Side-chain substitutions in a minibinder against a Ruficoccus transcriptional regulator

The target, an HTH-type transcriptional regulator from Ruficoccus or one domain of it, presents a mostly helical site where leucines, methionines and a tryptophan lie among charged residues. A binder must shield nonpolar surface from water while accommodating the charges beside it. All structures and binding effects described here come from computer prediction, not experiment.

Target sequence: MSTAPADTSLGQTEREIIALMAGAVQMLDLPKSLGEIYGLLYVCEEPLCMDDIIKRLGISLGTASQGLKQLRAFRAVRTVEKPGRRCDYYEPETELRRLLGNILREQLQPRLDSGQEKLRQLKDRLREEPDSARQAHLRQRVDKLFRWHANASRLLPLLSTLMKT

Starting binder: DRRFERRLERVFERFERLAQRFAEEFERAAERLEREGGSERARRELRREGLLGAAFFFAQFLARYLKVLEEAA

The two are predicted to dock like this:
Amino acid sequence: MSTAPADTSLGQTEREIIALMAGAVQMLDLPKSLGEIYGLLYVCEEPLCMDDIIKRLGISLGTASQGLKQLRAFRAVRTVEKPGRRCDYYEPETELRRLLGNILREQLQPRLDSGQEKLRQLKDRLREEPDSARQAHLRQRVDKLFRWHANASRLLPLLSTLMKT
Amino acid sequence: DRRFERRLERVFERFERLAQRFAEEFERAAERLEREGGSERARRELRREGLLGAAFFFAQFLARYLKVLEEAA
Repeated sequence: MSTAPADTSLGQTEREIIALMAGAVQMLDLPKSLGEIYGLLYVCEEPLCMDDIIKRLGISLGTASQGLKQLRAFRAVRTVEKPGRRCDYYEPETELRRLLGNILREQLQPRLDSGQEKLRQLKDRLREEPDSARQAHLRQRVDKLFRWHANASRLLPLLSTLMKT
Repeated sequence: DRRFERRLERVFERFERLAQRFAEEFERAAERLEREGGSERARRELRREGLLGAAFFFAQFLARYLKVLEEAA
């Protein structure tokens, strides 16, 4: 049971692509299951329903349901109507540039905006403390980080837009 | 807080190392593109794939950085 040996519908190359996508998603601080679900849909020739995804990946219904919900929010997958079927079928966004742009906009931009506020508050608190060599050094480093963070926050929407083309 | 300060210094140092590695990888990719040449279409496709790689690398750096910043709070 632990593994149907490689689910008879998936070859070694397909499994490697799925693993690569899972790793890439983890590098972006997202659950690896998102990369597994997306990767499976990416290598398949036709849309899959949730039951297919559960069986082929050996993941729980909850993981598949939450993963598909998140992937739809990124526009990484979309639903496909199949006449006479009661369940939704899913197909992937195949333009990886568009997918990355969506992740930048939906997952990273809000975190950059939130972090900029935290850095601003830290910067203000450090300026209220008594001067010392240590405090002057810390202020200089925080000022540099704050400016870099602000520039990254301004760059990210441009990069996200560029990835759409 | 001393834990937050140490984490910020580590992020700054890691940022500098990642930026240097990114610049080196970009230069090596540019040199490969020059040697392999090819049609205008092939060069355009290599540039687009290079942009995707650079954007992914930047996103990975941001994700790691943001995690450190959020944990420090």

The binder has 73 residues and two helices. Each variant is built from and compared with the reference, the best design up to that point. Substitutions always refer to the binder.

1. F56W/Y65M/L69N alters the second helix, where F56 lies against target A24, M27 and L28, Y65 meets L145 and W148 and hydrogen-bonds to H149, and L69 covers G115 and L119. Predicted binding is much weaker, and the starting design remains the reference. No reliable complex emerges. Added bulk, a lost hydrogen bond and an amide on nonpolar surface are all possible causes.

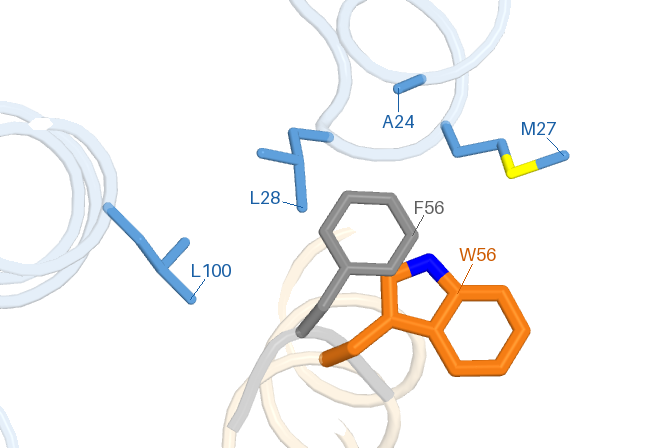
F56W near target A24, M27, L28 and L100, with the variant superposed on the earlier pose; close-ups show old side chains in gray, new ones in orange and target residues in blue. Throughout, dashed lines are the polar contacts of just the one model drawn; only those that persist from model to model count as bonds in the text.

2. R2E/E5V changes the start of the first helix. R2 only grazes target R134, while E5 forms a salt bridge with it and touches L138. The calculation favors this variant, which becomes the reference. E2 takes over the bridge, V5 rests on L138 and R141, and binder E9 now pairs with R141. Trading a positive charge for a negative one near arginines, while adding nonpolar packing, probably helps, although the substitutions cannot be credited separately.

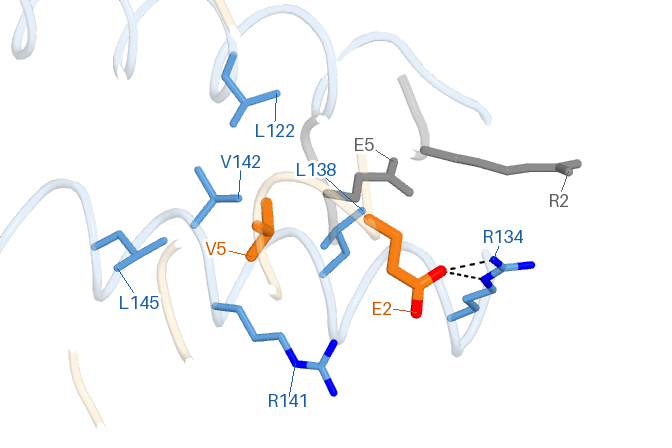
R2E and E5V with target L122, R134, L138, R141, V142 and L145.

3. L69I replaces the leucine lying over target G115 and L119 with its isomer. Predicted binding is reduced, so L69 stays. Isoleucine hardly reaches either residue, and some first-helix packing also disappears. Branching nearer the backbone seems less suited to filling the space above the glycine.

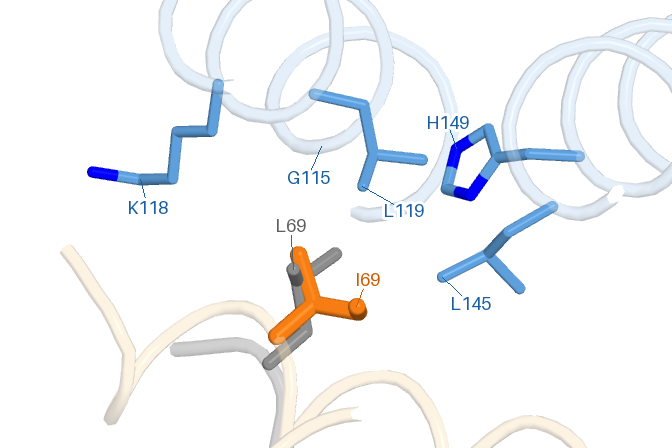
L69I with target G115, K118, L119, L145 and H149.

4. F12I removes a first-helix ring that touches target L145 and W148. The substitution is expected to enhance affinity and is carried forward. I12 retains only the W148 contact, while binder F56 now reaches target L100. A smaller side chain may let the helices settle better, but the contacts do not clearly explain the gain.

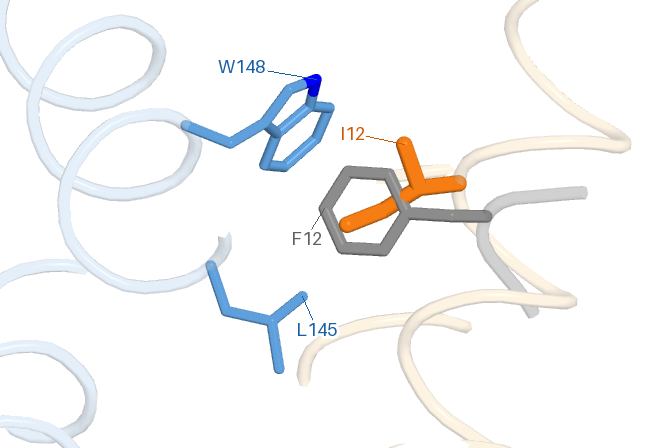
F12I with target L145 and W148.

5. In D1N/F15L/F58V, D1 is paired with target R125 and close to E129, F15 has no persistent partner in this reference, and F58 spans target A152, L155, L156 and L159. The modelled interaction gets weaker, and the reference stands. L15 reaches W148, but N1 touches L122 in place of the salt bridge, and V58 keeps only L159. Lost charge pairing, lost coverage or both may be responsible.

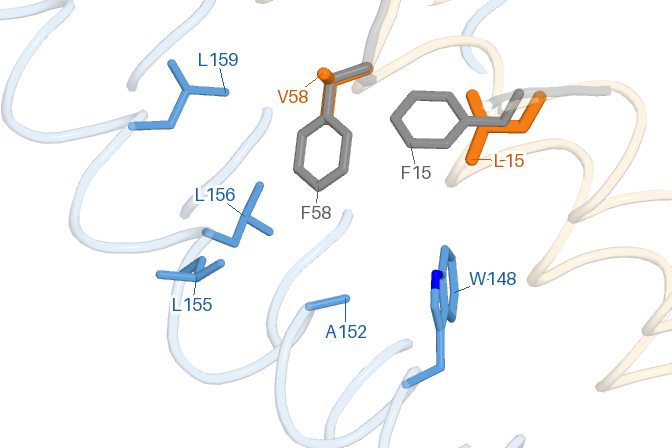
F58V and F15L with target W148, A152, L155, L156 and L159.

6. L51A/L52F/F61Y acts on the second helix: L51 contacts target L162 and M163, L52 contacts R97, and F61 has no steady partner. Predicted binding is improved, and all three substitutions enter the reference. F52 spreads across target L96, R97 and L100, A51 largely withdraws, and Y61 makes no lasting contact. Binder R48 gains a backbone hydrogen bond with R97. The ring's broader coverage is a plausible cause, though it is not tested alone.

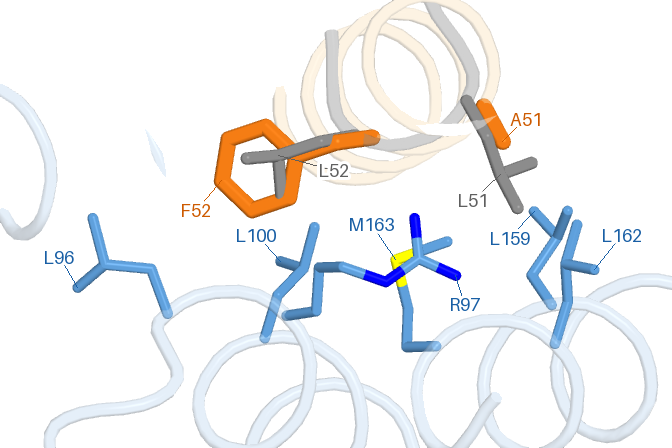
L52F and L51A with target L96, R97, L100, L159, L162 and M163.

7. Q60K/K67R exchanges a glutamine resting on target M27 and a lysine paired with target D29. Predicted binding is essentially unchanged, and neither substitution is kept. Both contacts survive, presumably because lysine also offers methylene groups to the methionine and arginine preserves the positive charge.

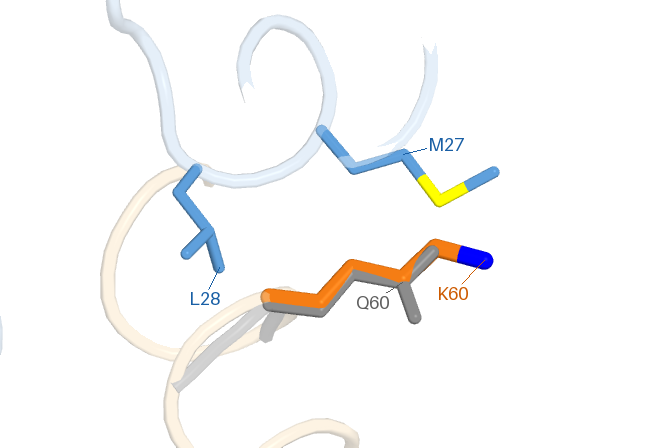
Q60K with target M27 and L28.

8. E24R/G53N/A63S combines two positions lacking steady target contact with A63, which touches target L28. The calculation shows no clear preference, leaving the reference in place. Binder R24 and N53 stay unengaged, while S63 keeps the contact and hydrogen-bonds to the L28 backbone. That bond may merely repay the cost of taking a hydroxyl out of water.

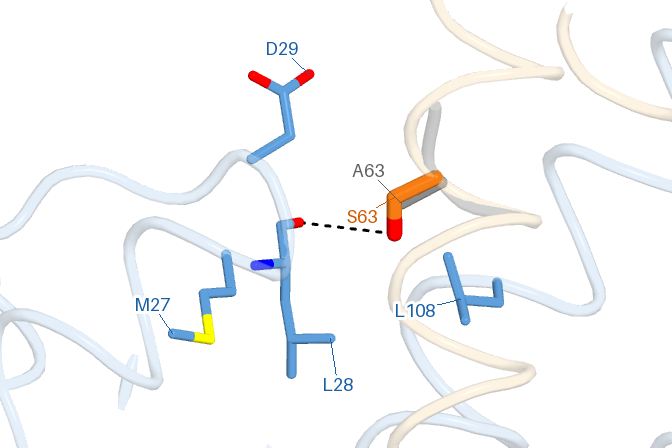
A63S with target M27, L28, D29 and L108.

9. L66F puts a ring where leucine packs against target R111 and L112. It is strongly disfavored by the calculation and is not retained. F66 keeps both partners and adds L108, so the contacts alone do not explain the result. The rigid ring may fit poorly in a space suited to leucine.

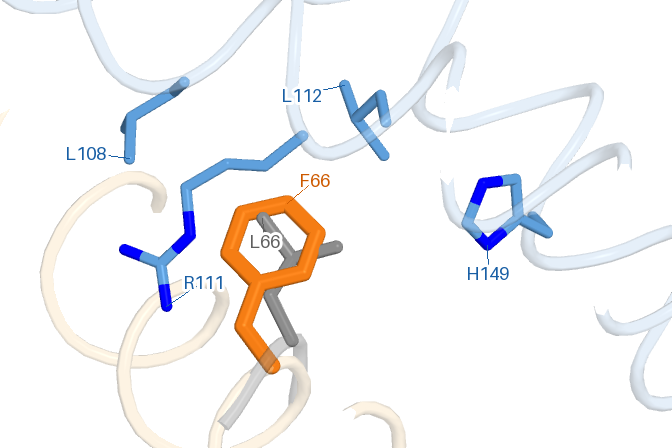
L66F with target L108, R111, L112 and H149.

10. E2D/F56K/L66F pairs the same ring with changes to E2, which bridges target R134 and R141, and F56, which covers target A24, M27, L28 and L100. Predicted binding falls sharply, and the variant is dropped. The model finds no dependable arrangement. L66F alone could account for the decline, although a shorter acid and a charge on a nonpolar patch may add to it.

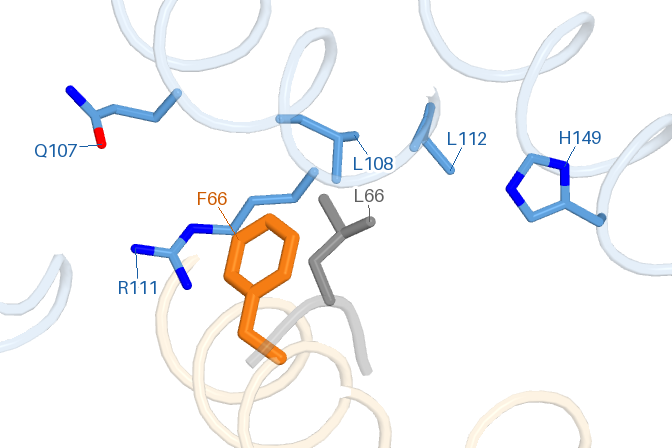
L66F with target Q107, L108, R111, L112 and H149.

11. L62V shortens a side chain nestled among target L108, L112, W148 and L156. Expected affinity stays about level, and the reference keeps leucine. V62 touches only L112, which suggests that a compact hydrophobic residue can serve here without filling the whole space.

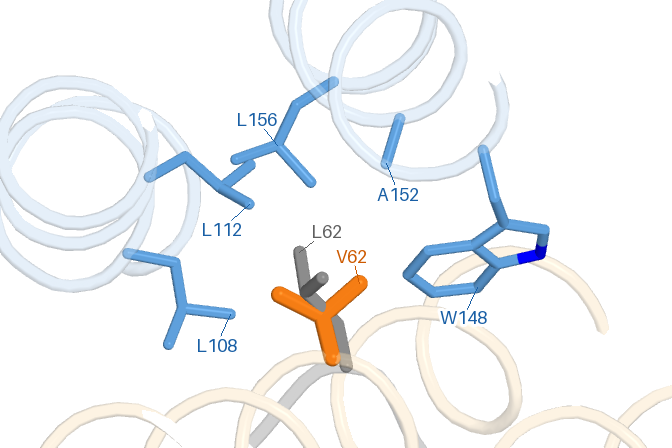
L62V with target L108, L112, W148, A152 and L156.

12. R6S/L8P/F15Y falls within the first helix, where R6 brushes target R141, L8 lies on L145, and F15 now lies on W148. The modelled interaction gets far weaker, and the variant is set aside. None of the new residues holds a steady contact, and binder E2 loses its salt bridges while F4 leaves target L122. Proline, which lacks a backbone amide hydrogen, may disrupt the helix, though its effect is not isolated.

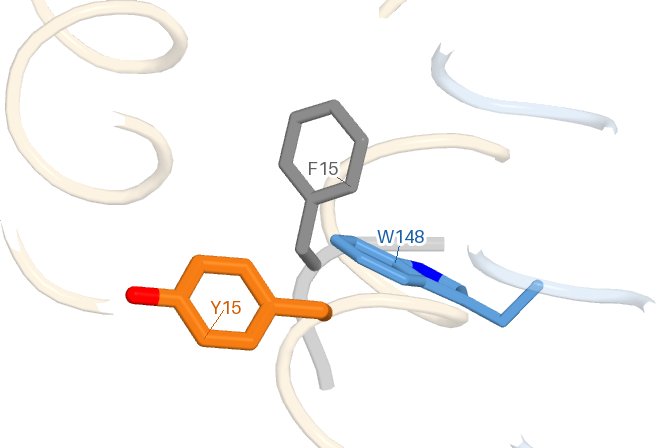
F15Y beside target W148, with the old binder superposed on the new pose.

13. E9D/L62R shortens the acid paired with target R141 and replaces the leucine among L108, L112, W148 and L156. The pair is expected to reduce affinity greatly and is discarded. No trustworthy binding mode is obtained. Burying arginine in nonpolar surroundings is the likelier difficulty, but aspartate's shorter reach could contribute.

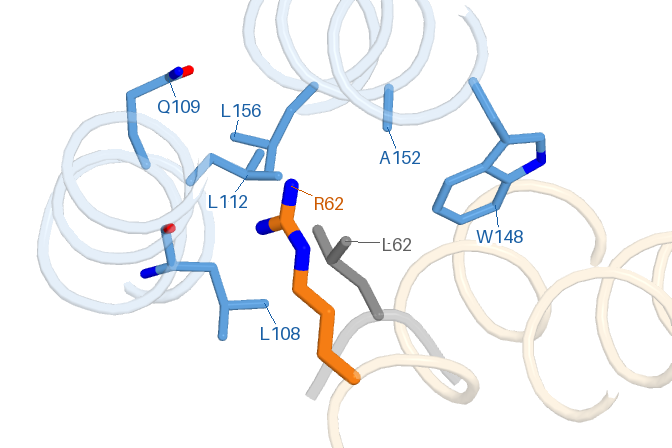
L62R with target L108, Q109, L112, W148, A152 and L156, the variant superposed on the earlier pose.

14. R48Q/A55K/E70D ranges along the second helix. R48 hydrogen-bonds with target R97 and the T165 backbone, A55 touches M163, and E70 pairs with R111 near D29. Predicted binding is much reduced, so the reference holds. D70 bridges both R111 and K118, but Q48 loses the hydrogen bonds and K55 lies among L100, L159 and M163. The lost bonds and the charge in a hydrophobic setting probably outweigh the added ion pair.

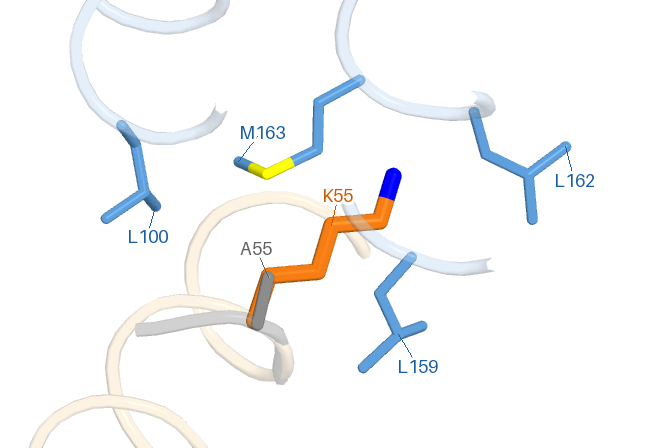
A55K with target L100, L159, L162 and M163.

15. A63S alone revisits the alanine against target L28. Predicted binding is about the same, and alanine stays. Serine maintains the packing, this time without the backbone hydrogen bond, suggesting that either small residue fits and that the bond is dispensable.

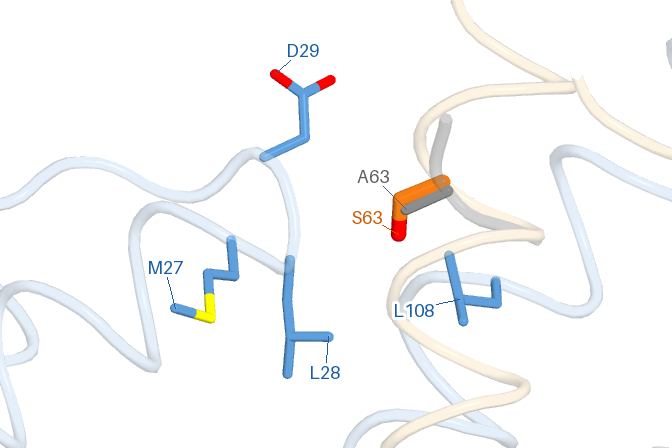
A63S with target M27, L28, D29 and L108.

16. E9K/F58H reverses the charge facing target R141 and changes the ring spanning A152, L155, L156 and L159. The calculation heavily disfavors the variant, which is not adopted. Its placement on the target is uncertain. Lysine would be expected to repel the arginine, and polar histidine is probably a poor match for the leucines.

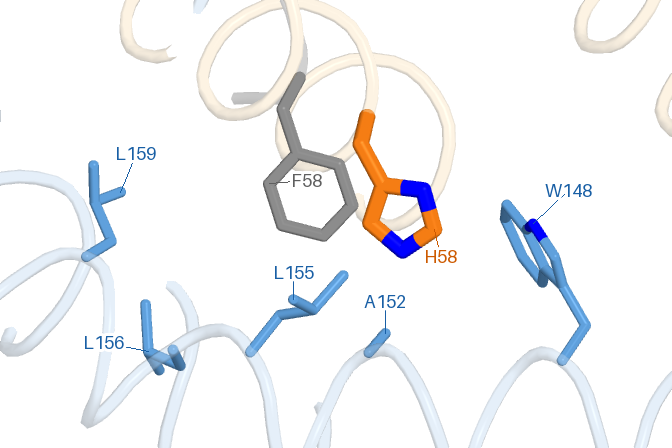
F58H with target W148, A152, L155, L156 and L159.

17. V5A/L62M alters the valine on target L138, R141 and L145, and the leucine among L108, L112, W148 and L156. Predicted binding is far weaker, and both original residues remain. A5 and M62 make only glancing contacts, and binder E2 loses its bridge to R141. Since valine at 62 also sheds contacts yet is tolerated, the cause may be the truncation at 5 or methionine's longer, flexible shape.

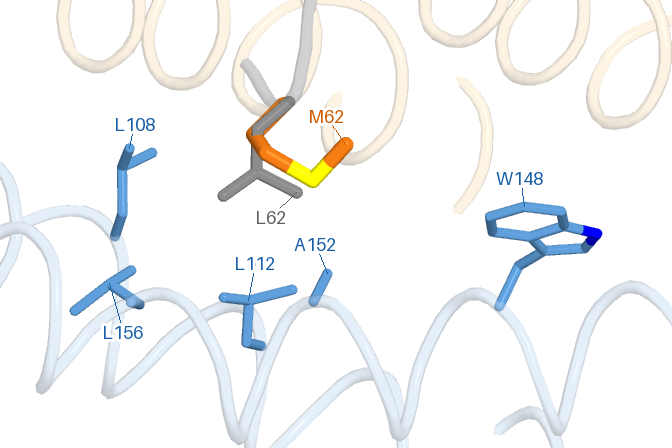
L62M with target L108, L112, W148, A152 and L156.

18. V11I enlarges a first-helix residue with no persistent target contact. The modelled interaction is practically unaltered, and the substitution is left out. I11 likewise has no steady partner, which probably explains the indifference.

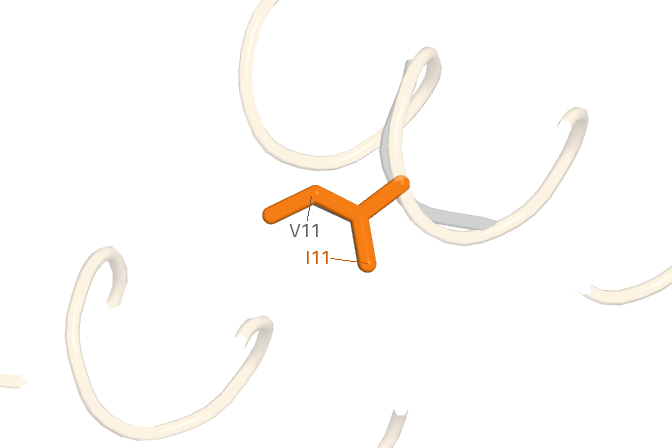
V11I, with no target residue near enough to be drawn.

19. F58V/A59V/A63K changes the ring over target A152, L155, L156 and L159, an alanine skimming L28, L100, L104 and L108, and the alanine on L28. Expected affinity drops steeply, and the reference is retained. V59 packs against L100, L104 and L108, but V58 keeps only L159 and K63 leaves L28. The binder shifts, separating its F56 from target M27 and its K67 from target D29. Lost coverage and added bulk at formerly small positions may both contribute.

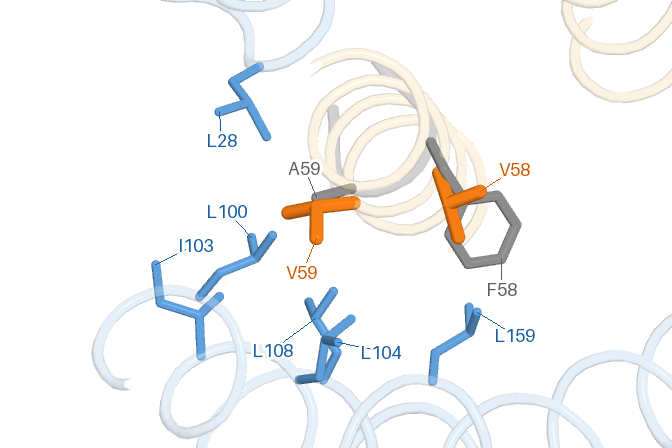
F58V and A59V with target L28, L100, I103, L104, L108 and L159, the old binder superposed on the new pose.

The best design is variant 6, which carries R2E/E5V/F12I/L51A/L52F/F61Y. Its predicted binding is much stronger than that of the starting design, and its interface is modelled with confidence.

Final binder: DERFVRRLERVIERFERLAQRFAEEFERAAERLEREGGSERARRELRREGAFGAAFFFAQYLARYLKVLEEAA

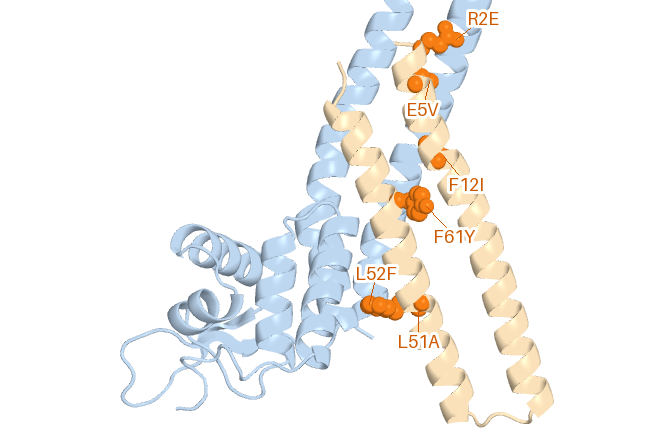
The final complex, with the target in pale blue, the binder in pale orange and side chains differing from the start as orange spheres.

For this target, the predictions favor a hydrophobic binder face bordered by complementary charges. On the second helix, F52 covers target L96, R97 and L100, F56 covers the patch around M27, F58 spans A152 to L159, and Y65 meets W148 and H149. Leucine is preferred to phenylalanine at binder position 66 and to isoleucine at 69, while 62 accepts leucine or valine and 63 alanine or serine. On the first helix, aliphatic V5, L8 and I12 follow the target from L138 to W148, with isoleucine favored over phenylalanine at 12.

At the borders, the favored design places acids at binder positions 1, 2 and 9 against target R125, R134 and R141, and at 70 against R111. Lysine or arginine at 67 faces target D29, and binder R48 supplies hydrogen bonds. The clearest things to avoid are a ring at 66 and isoleucine at 69. On the weaker evidence of combined substitutions, the predictions also discourage positive charges at 9, 55, 56, 62 and 63, smaller or more polar residues at 58, truncation at 5, and proline within the first helix.